# Mutating a helical minibinder against a DUF1697 protein

The target is a DUF1697 domain-containing protein, or possibly one domain of it. Its site combines strands and helices with flanking loops, and offers hydrophobic patches alongside charged side chains.

Target sequence: MTTYVALLRGIGPINPNMRPAKLKWGFEEMGFKNVRTVISSGNVVFESSSKSEASLEIKIEEDLPKILGFVSTTTVRSLSDMEKLLNKNPAKGITHGNENYILVTFFKHHSAKLRTLPKSGAGYKVLGVYKKEVCIVYNNQESKTPLIMQKLEKEFNKEITSRTWKTVERIVNKMNVAT

Starting binder, 63 residues in three helices: NEELRAEAFDFMISHKQYLQDQPGAKITKESAEEYLEAFAEENPSPELTRLLREELEREIANQ

A model of the two together, with the target as the first chain:
Amino acid sequence: MTTYVALLRGIGPINPNMRPAKLKWGFEEMGFKNVRTVISSGNVVFESSSKSEASLEIKIEEDLPKILGFVSTTTVRSLSDMEKLLNKNPAKGITHGNENYILVTFFKHHSAKLRTLPKSGAGYKVLGVYKKEVCIVYNNQESKTPLIMQKLEKEFNKEITSRTWKTVERIVNKMNVAT
Amino acid sequence: NEELRAEAFDFMISHKQYLQDQPGAKITKESAEEYLEAFAEENPSPELTRLLREELEREIANQ
């Protein structure tokens, strides 16, 4: 059994089937074990004997509309992958606060397009580019800050999802807690 | 509180993505109020609710 997190895109309480208790129930109906959520933005920790993140992504994306009645692009990471991301420590010396948010954008696939992303611009600085993640510090006081997020959405559309670094830490802590 | 502010920002980002299938997917005053009404049903802390409203309002102003 391997511990995974599913990062569901576009989750919120307006659709009651996206709320944590319903997500937990839905993942249990998919056959996953030890299902737990981390905050209400679609972070579902579970255990599976599967060895393939890509196969889990496909299964969850296929089962969500059948079981819960909604579509969500889903990115799956193992505990090992999430710990490797934390160990890269791209946010070293930067505190998430009122003016700075550190975001990790997760990609379903490796993309060479990320090498053409400017390392900084109005309201942002790239802290790290990895195989399937990018970490950016984002200044929420800069009116042009949404342009970098808009650029990423345009280039990758539904194949990306983002979490703050604080939420990544919370996810890894949850994944490390025994049942 | 920095953890709650990060959590509120995660919720704002996720709400934008929830709207993504609409042309010009962006947060409006109406979608933000609908989100906050639904959010209240989960009994969040008052501090988290205030911070989420701040992030939603800031995003609307920046769009």

All structures and outcomes here were computed, and none was tested experimentally. Each round mutated the working design, the best binder so far, and was compared with it.

## Round 1: Y18T+D21Y

In this binder, Y18T+D21Y left predicted binding about the same. In helix 1, Tyr18 had lain against target Gly10, Ile14 and Met18, while the smaller threonine reached only Gly10. Tyr21 gave up a salt bridge to target Lys158. These contacts seemed dispensable, but the working design was unchanged.

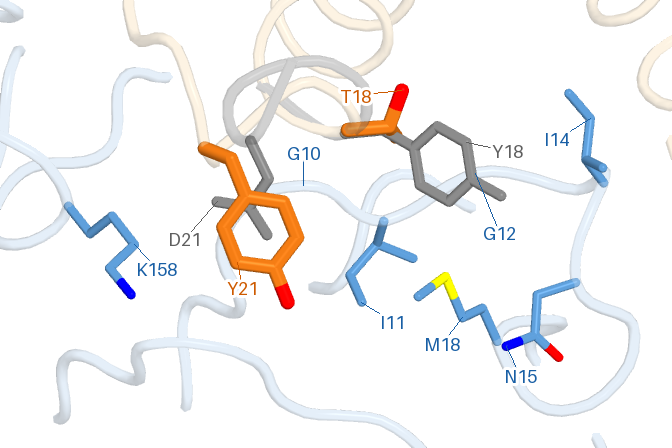
Y18T+D21Y near target Gly10, Ile14, Met18 and Lys158, with old side chains gray, new ones orange and target residues blue. These views use one predicted model apiece and draw its polar contacts as dashes; the text goes by what most predictions agree on, which may be fewer bonds.

## Round 2: A6I+F39Y+E42Q

As a variant of the working design, A6I+F39Y+E42Q was a weaker predicted binder. Ile6 and Tyr39 kept their predecessors' partners, but neutral Gln42 in helix 2 lost the salt bridge to target Arg19. Binder Phe9 also left target Thr164. Either loss could have contributed.

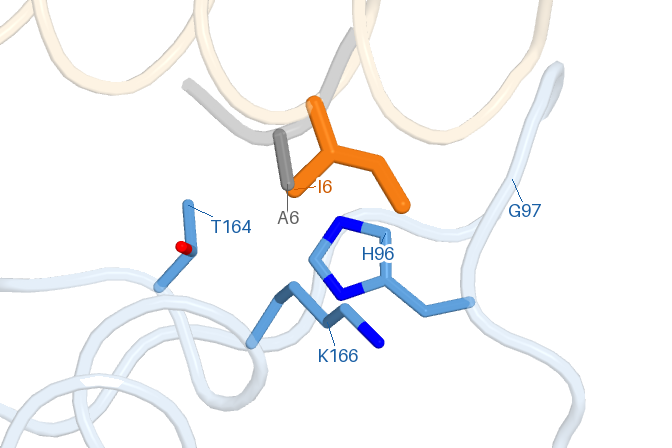
A6I beside target His96, Thr164 and Lys166.

## Round 3: D10S+E34D+R58M

At first pass, D10S+E34D+R58M seemed to hurt modelled binding. Asp10, in helix 1, had hydrogen-bonded to target Thr164 and Thr167; the shorter serine only grazed Thr164. Asp34 and Met58 lost touch with target Ile14 and Asn140, respectively, so the cost may have been shared.

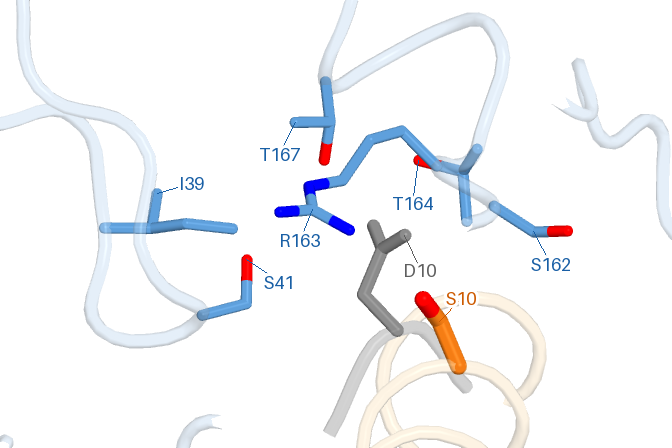
D10S with target Ile39, Thr164 and Thr167.

## Round 4: Q17I+A38K+E42R

With Q17I+A38K+E42R, predicted affinity decreased. Ile17 could not make glutamine's hydrogen bond to target Glu153, and Lys38 lacked alanine's contact with target Ile14. Arg42 put a positive charge beside target Arg19, probably replacing attraction with repulsion, and binder Glu41 lost its bridge to that arginine too.

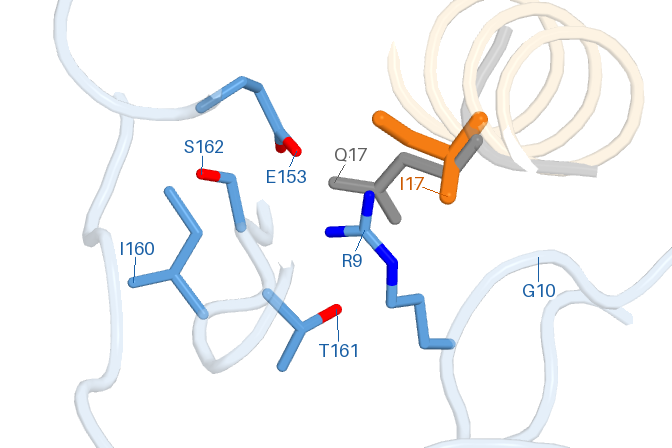
Q17I among target Arg9, Gly10 and Glu153.

## Round 5: R5L+D10W+R58N

R5L+D10W+R58N appeared strongly unfavorable to predicted binding. No reliable pose emerged, so new contacts could not be read. Leucine cannot reproduce Arg5's hydrogen bond to target Asn98, and tryptophan may have been too bulky for Asp10's polar niche.

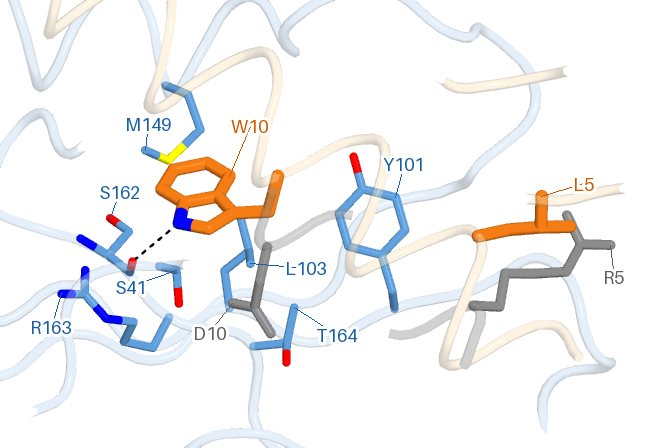
D10W+R5L with target Tyr101, Leu103 and Thr164.

## Round 6: Y18F+E42Y+E59R

In this binder, Y18F+E42Y+E59R reduced predicted binding. Phe18 preserved tyrosine's packing, and position 59 had hardly engaged the target. The likeliest cause was Tyr42, which traded the bridge to target Arg19 for packing on Pro13, Pro20 and Ser40.

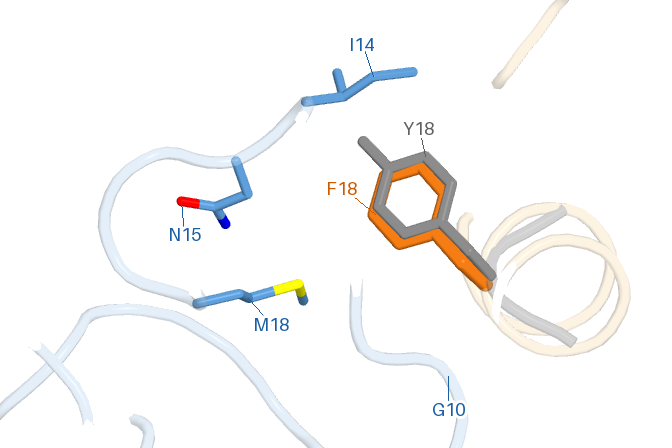
Y18F beside target Gly10, Ile14 and Met18.

## Round 7: F11Y

As a variant of the working design, F11Y was a stronger predicted binder. This helix 1 ring still rested on target Ile39, Ser40 and Ser41, and its added hydroxyl allowed a hydrogen bond to the Ser40 backbone. Gaining a polar bond without sacrificing packing probably explained the improvement. Binder Glu2 also picked up a bridge to target Lys166. F11Y was carried forward.

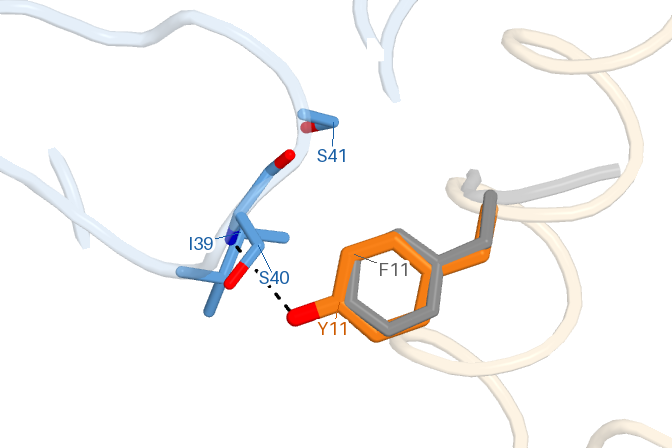
F11Y against target Ile39, Ser40 and Ser41.

## Round 8: E2D+E7L+E34L

On a quick look, E2D+E7L+E34L seemed to hurt modelled binding. Near the start of helix 1, Asp2 and Leu7 lost salt bridges to target Lys166 and Arg170, respectively. Leu34 touched target Pro13 instead of Ile14. The whole pose moved, making individual effects hard to separate.

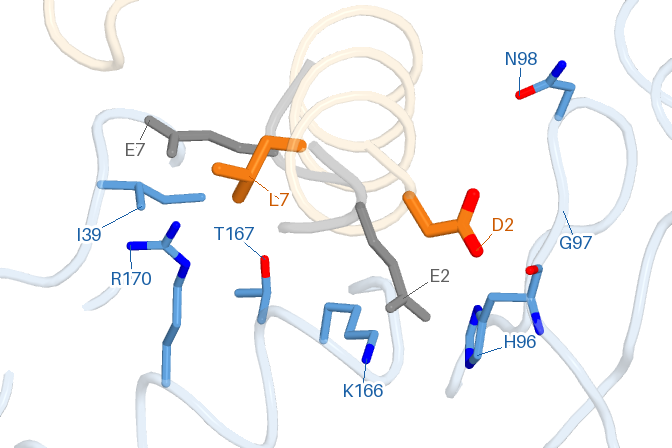
E2D+E7L near target His96, Lys166 and Arg170.

## Round 9: E3D+Y11E

For E3D+Y11E, predicted affinity fell sharply. Glu11 hydrogen-bonded to the backbone of target Ser40 and Ser41 but no longer packed on Ile39 or Ser41. Asp3 bridged to target Lys166, while binder Glu2 lost that bridge. The result suggested that polar bonds could not replace the ring at position 11.

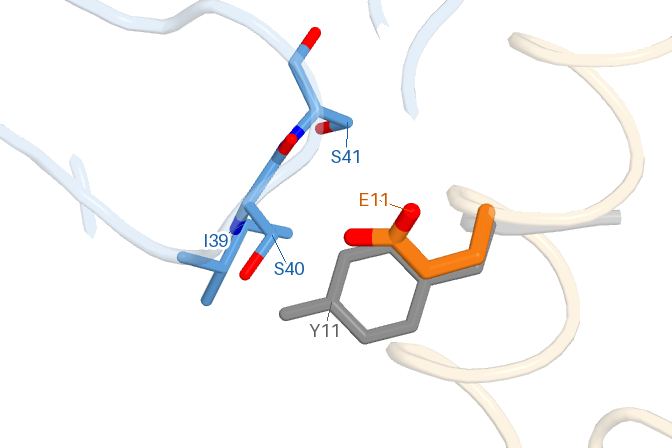
Y11E beside target Ile39, Ser40 and Ser41.

## Round 10: F9I+D10K

F9I+D10K looked highly unfavorable to predicted binding. Phe9 had covered target Tyr101, Leu103 and Thr164, and isoleucine reached none of them. Lys10 lost aspartate's hydrogen bonds and brought a positive charge near target Arg170. The pose shifted, plausibly because neighboring anchors were removed together.

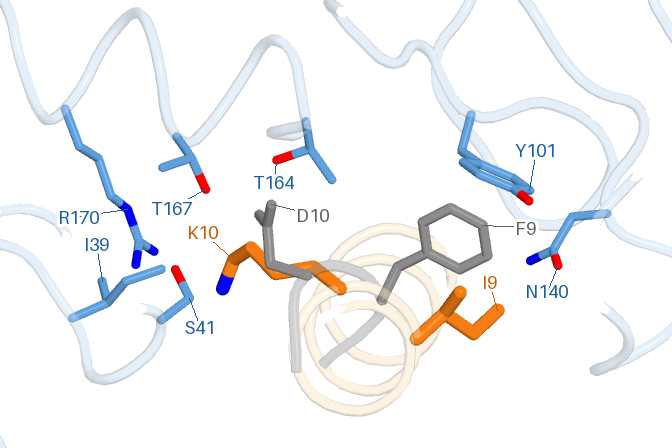
D10K+F9I with target Tyr101, Thr164, Thr167 and Arg170.

## Round 11: E2G+E7N

In this binder, E2G+E7N lowered predicted binding. Gly2 had no side chain to reach target Lys166. Asn7 kept only a hydrogen bond to target Arg170, losing the charge pairing and the packing on Ile39. New salt bridges elsewhere apparently did not compensate.

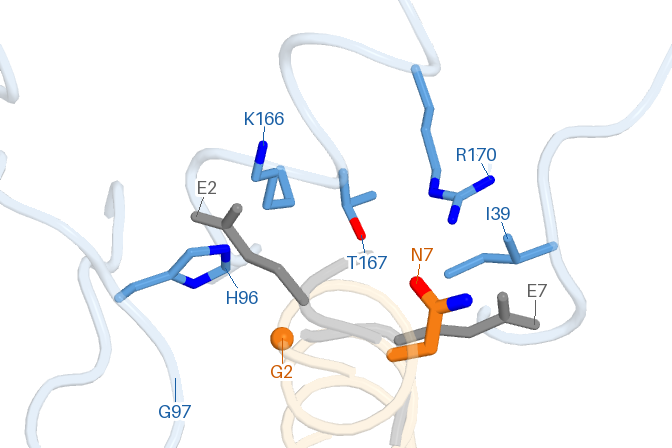
E2G+E7N near target Ile39, Lys166 and Arg170.

## Round 12: E7K

The E7K variant was a weaker predicted binder than the working design. Lys7 left target Ile39 and sat against Arg170, where glutamate had formed a salt bridge. Repulsion was a reasonable explanation, even though binder Glu3 took over the bridge.

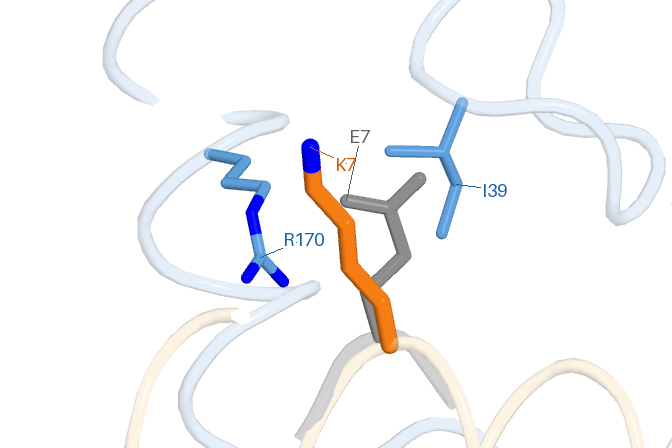
E7K with target Ile39 and Arg170.

## Round 13: E7M+R58H+N62L

At first pass, E7M+R58H+N62L seemed neutral for modelled binding. Met7 packed on target Ile39 and Arg170, while binder Glu3 supplied the salt bridge. In helix 3, His58 hydrogen-bonded to the target Asn140 backbone, and Leu62 lay against target Ser143 and Lys144. A long, uncharged side chain thus seemed tolerable at position 7 in this combination. The mutations were not kept.

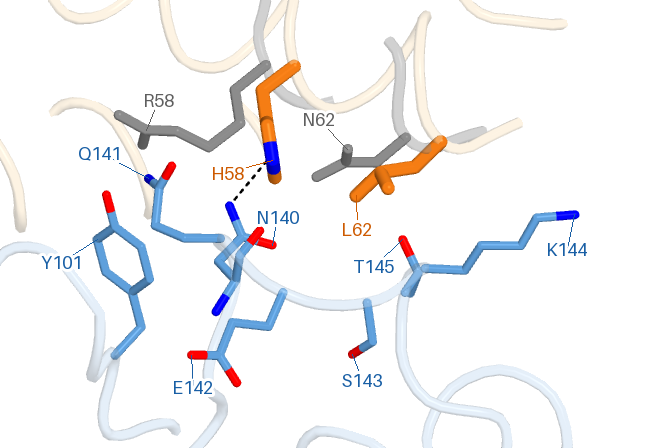
N62L+R58H along the target loop from Asn140 to Thr145.

## Round 14: D10Y+A38G+E42D

With D10Y+A38G+E42D, predicted affinity dropped steeply, and the model found no convincing pose. As in round 5, a large ring had replaced Asp10. Gly38 may also have destabilized helix 2, and Asp42 offered less reach toward target Arg19.

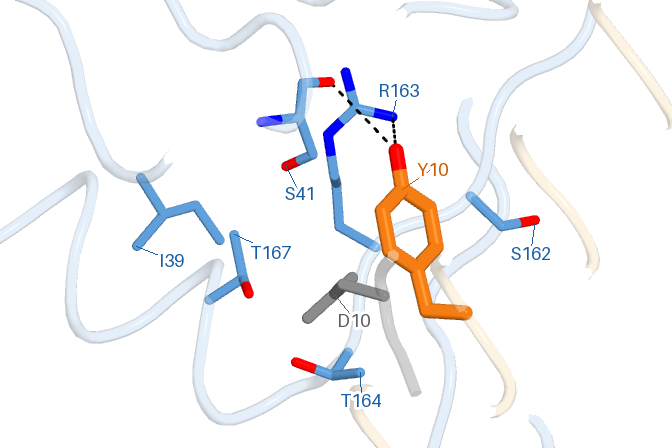
D10Y with target Ile39, Thr164 and Thr167.

## Round 15: Y35N

Y35N appeared unfavorable to predicted binding. The helix 2 tyrosine had packed on target Pro13 and Ile14, which the small, polar asparagine only brushed. Binder Ser14 also lost its hydrogen bond to the target Ile11 backbone, suggesting a looser hold on this loop.

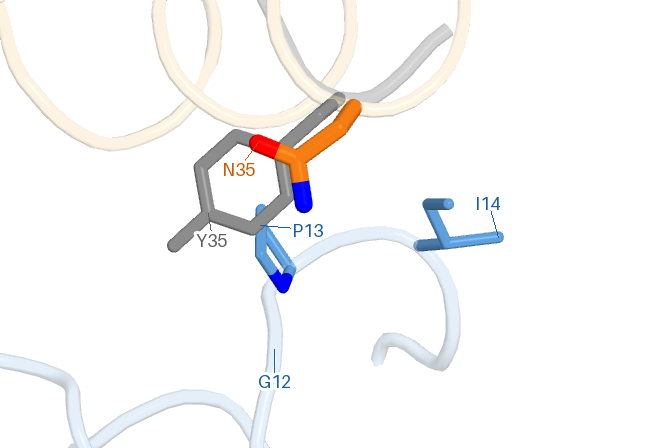
Y35N beside target Pro13 and Ile14.

## Round 16: S14A+Q17E+Y35N

In this binder, S14A+Q17E+Y35N boosted predicted binding. Glu17 exchanged a hydrogen bond to target Glu153 for bonds to target Thr161 and the backbones of Gly10 and Ser162. Backbone amides suit a carboxylate, which may have outweighed the like charge of nearby Glu153. Ala14 gave up serine's hydrogen bond, and Asn35 again made little contact.

Since Y35N alone had been unfavorable, the gain presumably depended on S14A, Q17E or both. All three were carried forward.

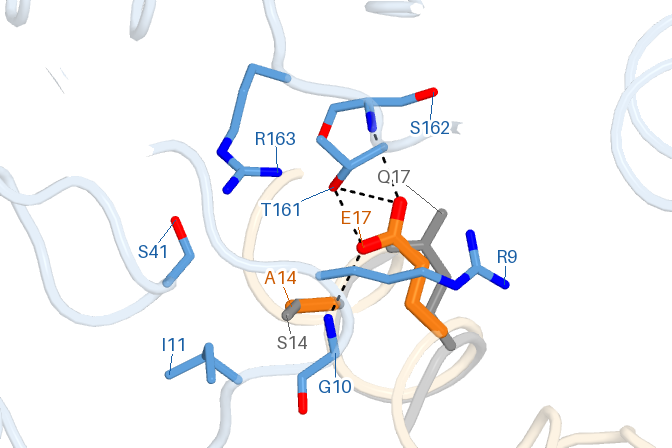
Q17E+S14A among target Arg9, Gly10, Thr161 and Ser162.

## Round 17: P23L+T28S

As a variant of the working design, P23L+T28S was a stronger predicted binder. Neither position, in helix 1 and the following loop, steadily touched the target before or after, so direct contacts did not explain the gain. Replacing proline may have subtly reshaped the helix, as binder Ile13 and Asp21 now packed on target Ser162 and Arg9, respectively. Both mutations were kept.

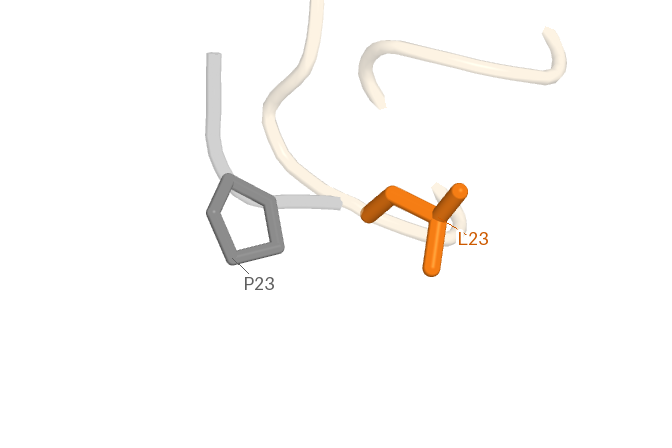
P23L, with the old binder laid onto the new pose and no target residue close enough to draw.

## What the target wants from a binder

The best design carried F11Y+S14A+Q17E+P23L+T28S+Y35N. It was predicted to bind far better than the start, with a confidently modelled interface.

Final sequence: NEELRAEAFDYMIAHKEYLQDQLGAKISKESAEENLEAFAEENPSPELTRLLREELEREIANQ

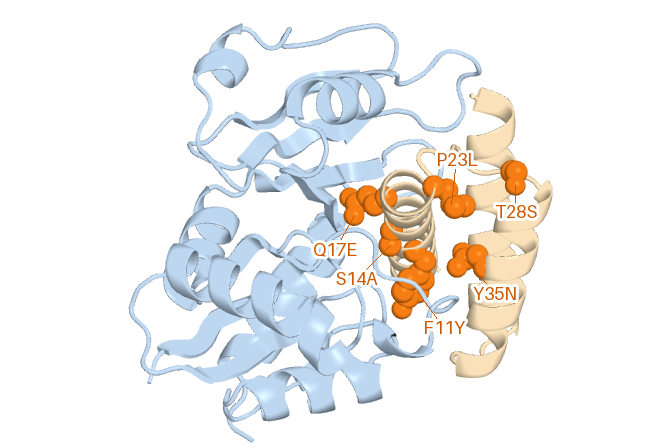
The final complex, with the target pale blue, the binder pale orange and mutated side chains as orange spheres.

The predictions favor an interface carried by the binder's first helix. Position 11 suits tyrosine, which both packs on target Ile39 to Ser41 and bonds to the backbone. Position 10 appears to need aspartate for target Thr164 and Thr167, and position 9 an aromatic ring for Tyr101 and Leu103, although neither was changed alone. Glutamate fits position 17, alongside Ala14, and position 7, facing target Arg170, where methionine was also tolerated in combination.

In helix 2, the models favor Glu42 opposite target Arg19, with nonpolar contact on target Pro13 and Ile14 from Ala38. They argue against positive charges beside Arg19 or Arg170, bulky side chains at position 10, and losing the rings at positions 9 and 11. The ring at position 35 was worth keeping unless S14A+Q17E accompanied its removal.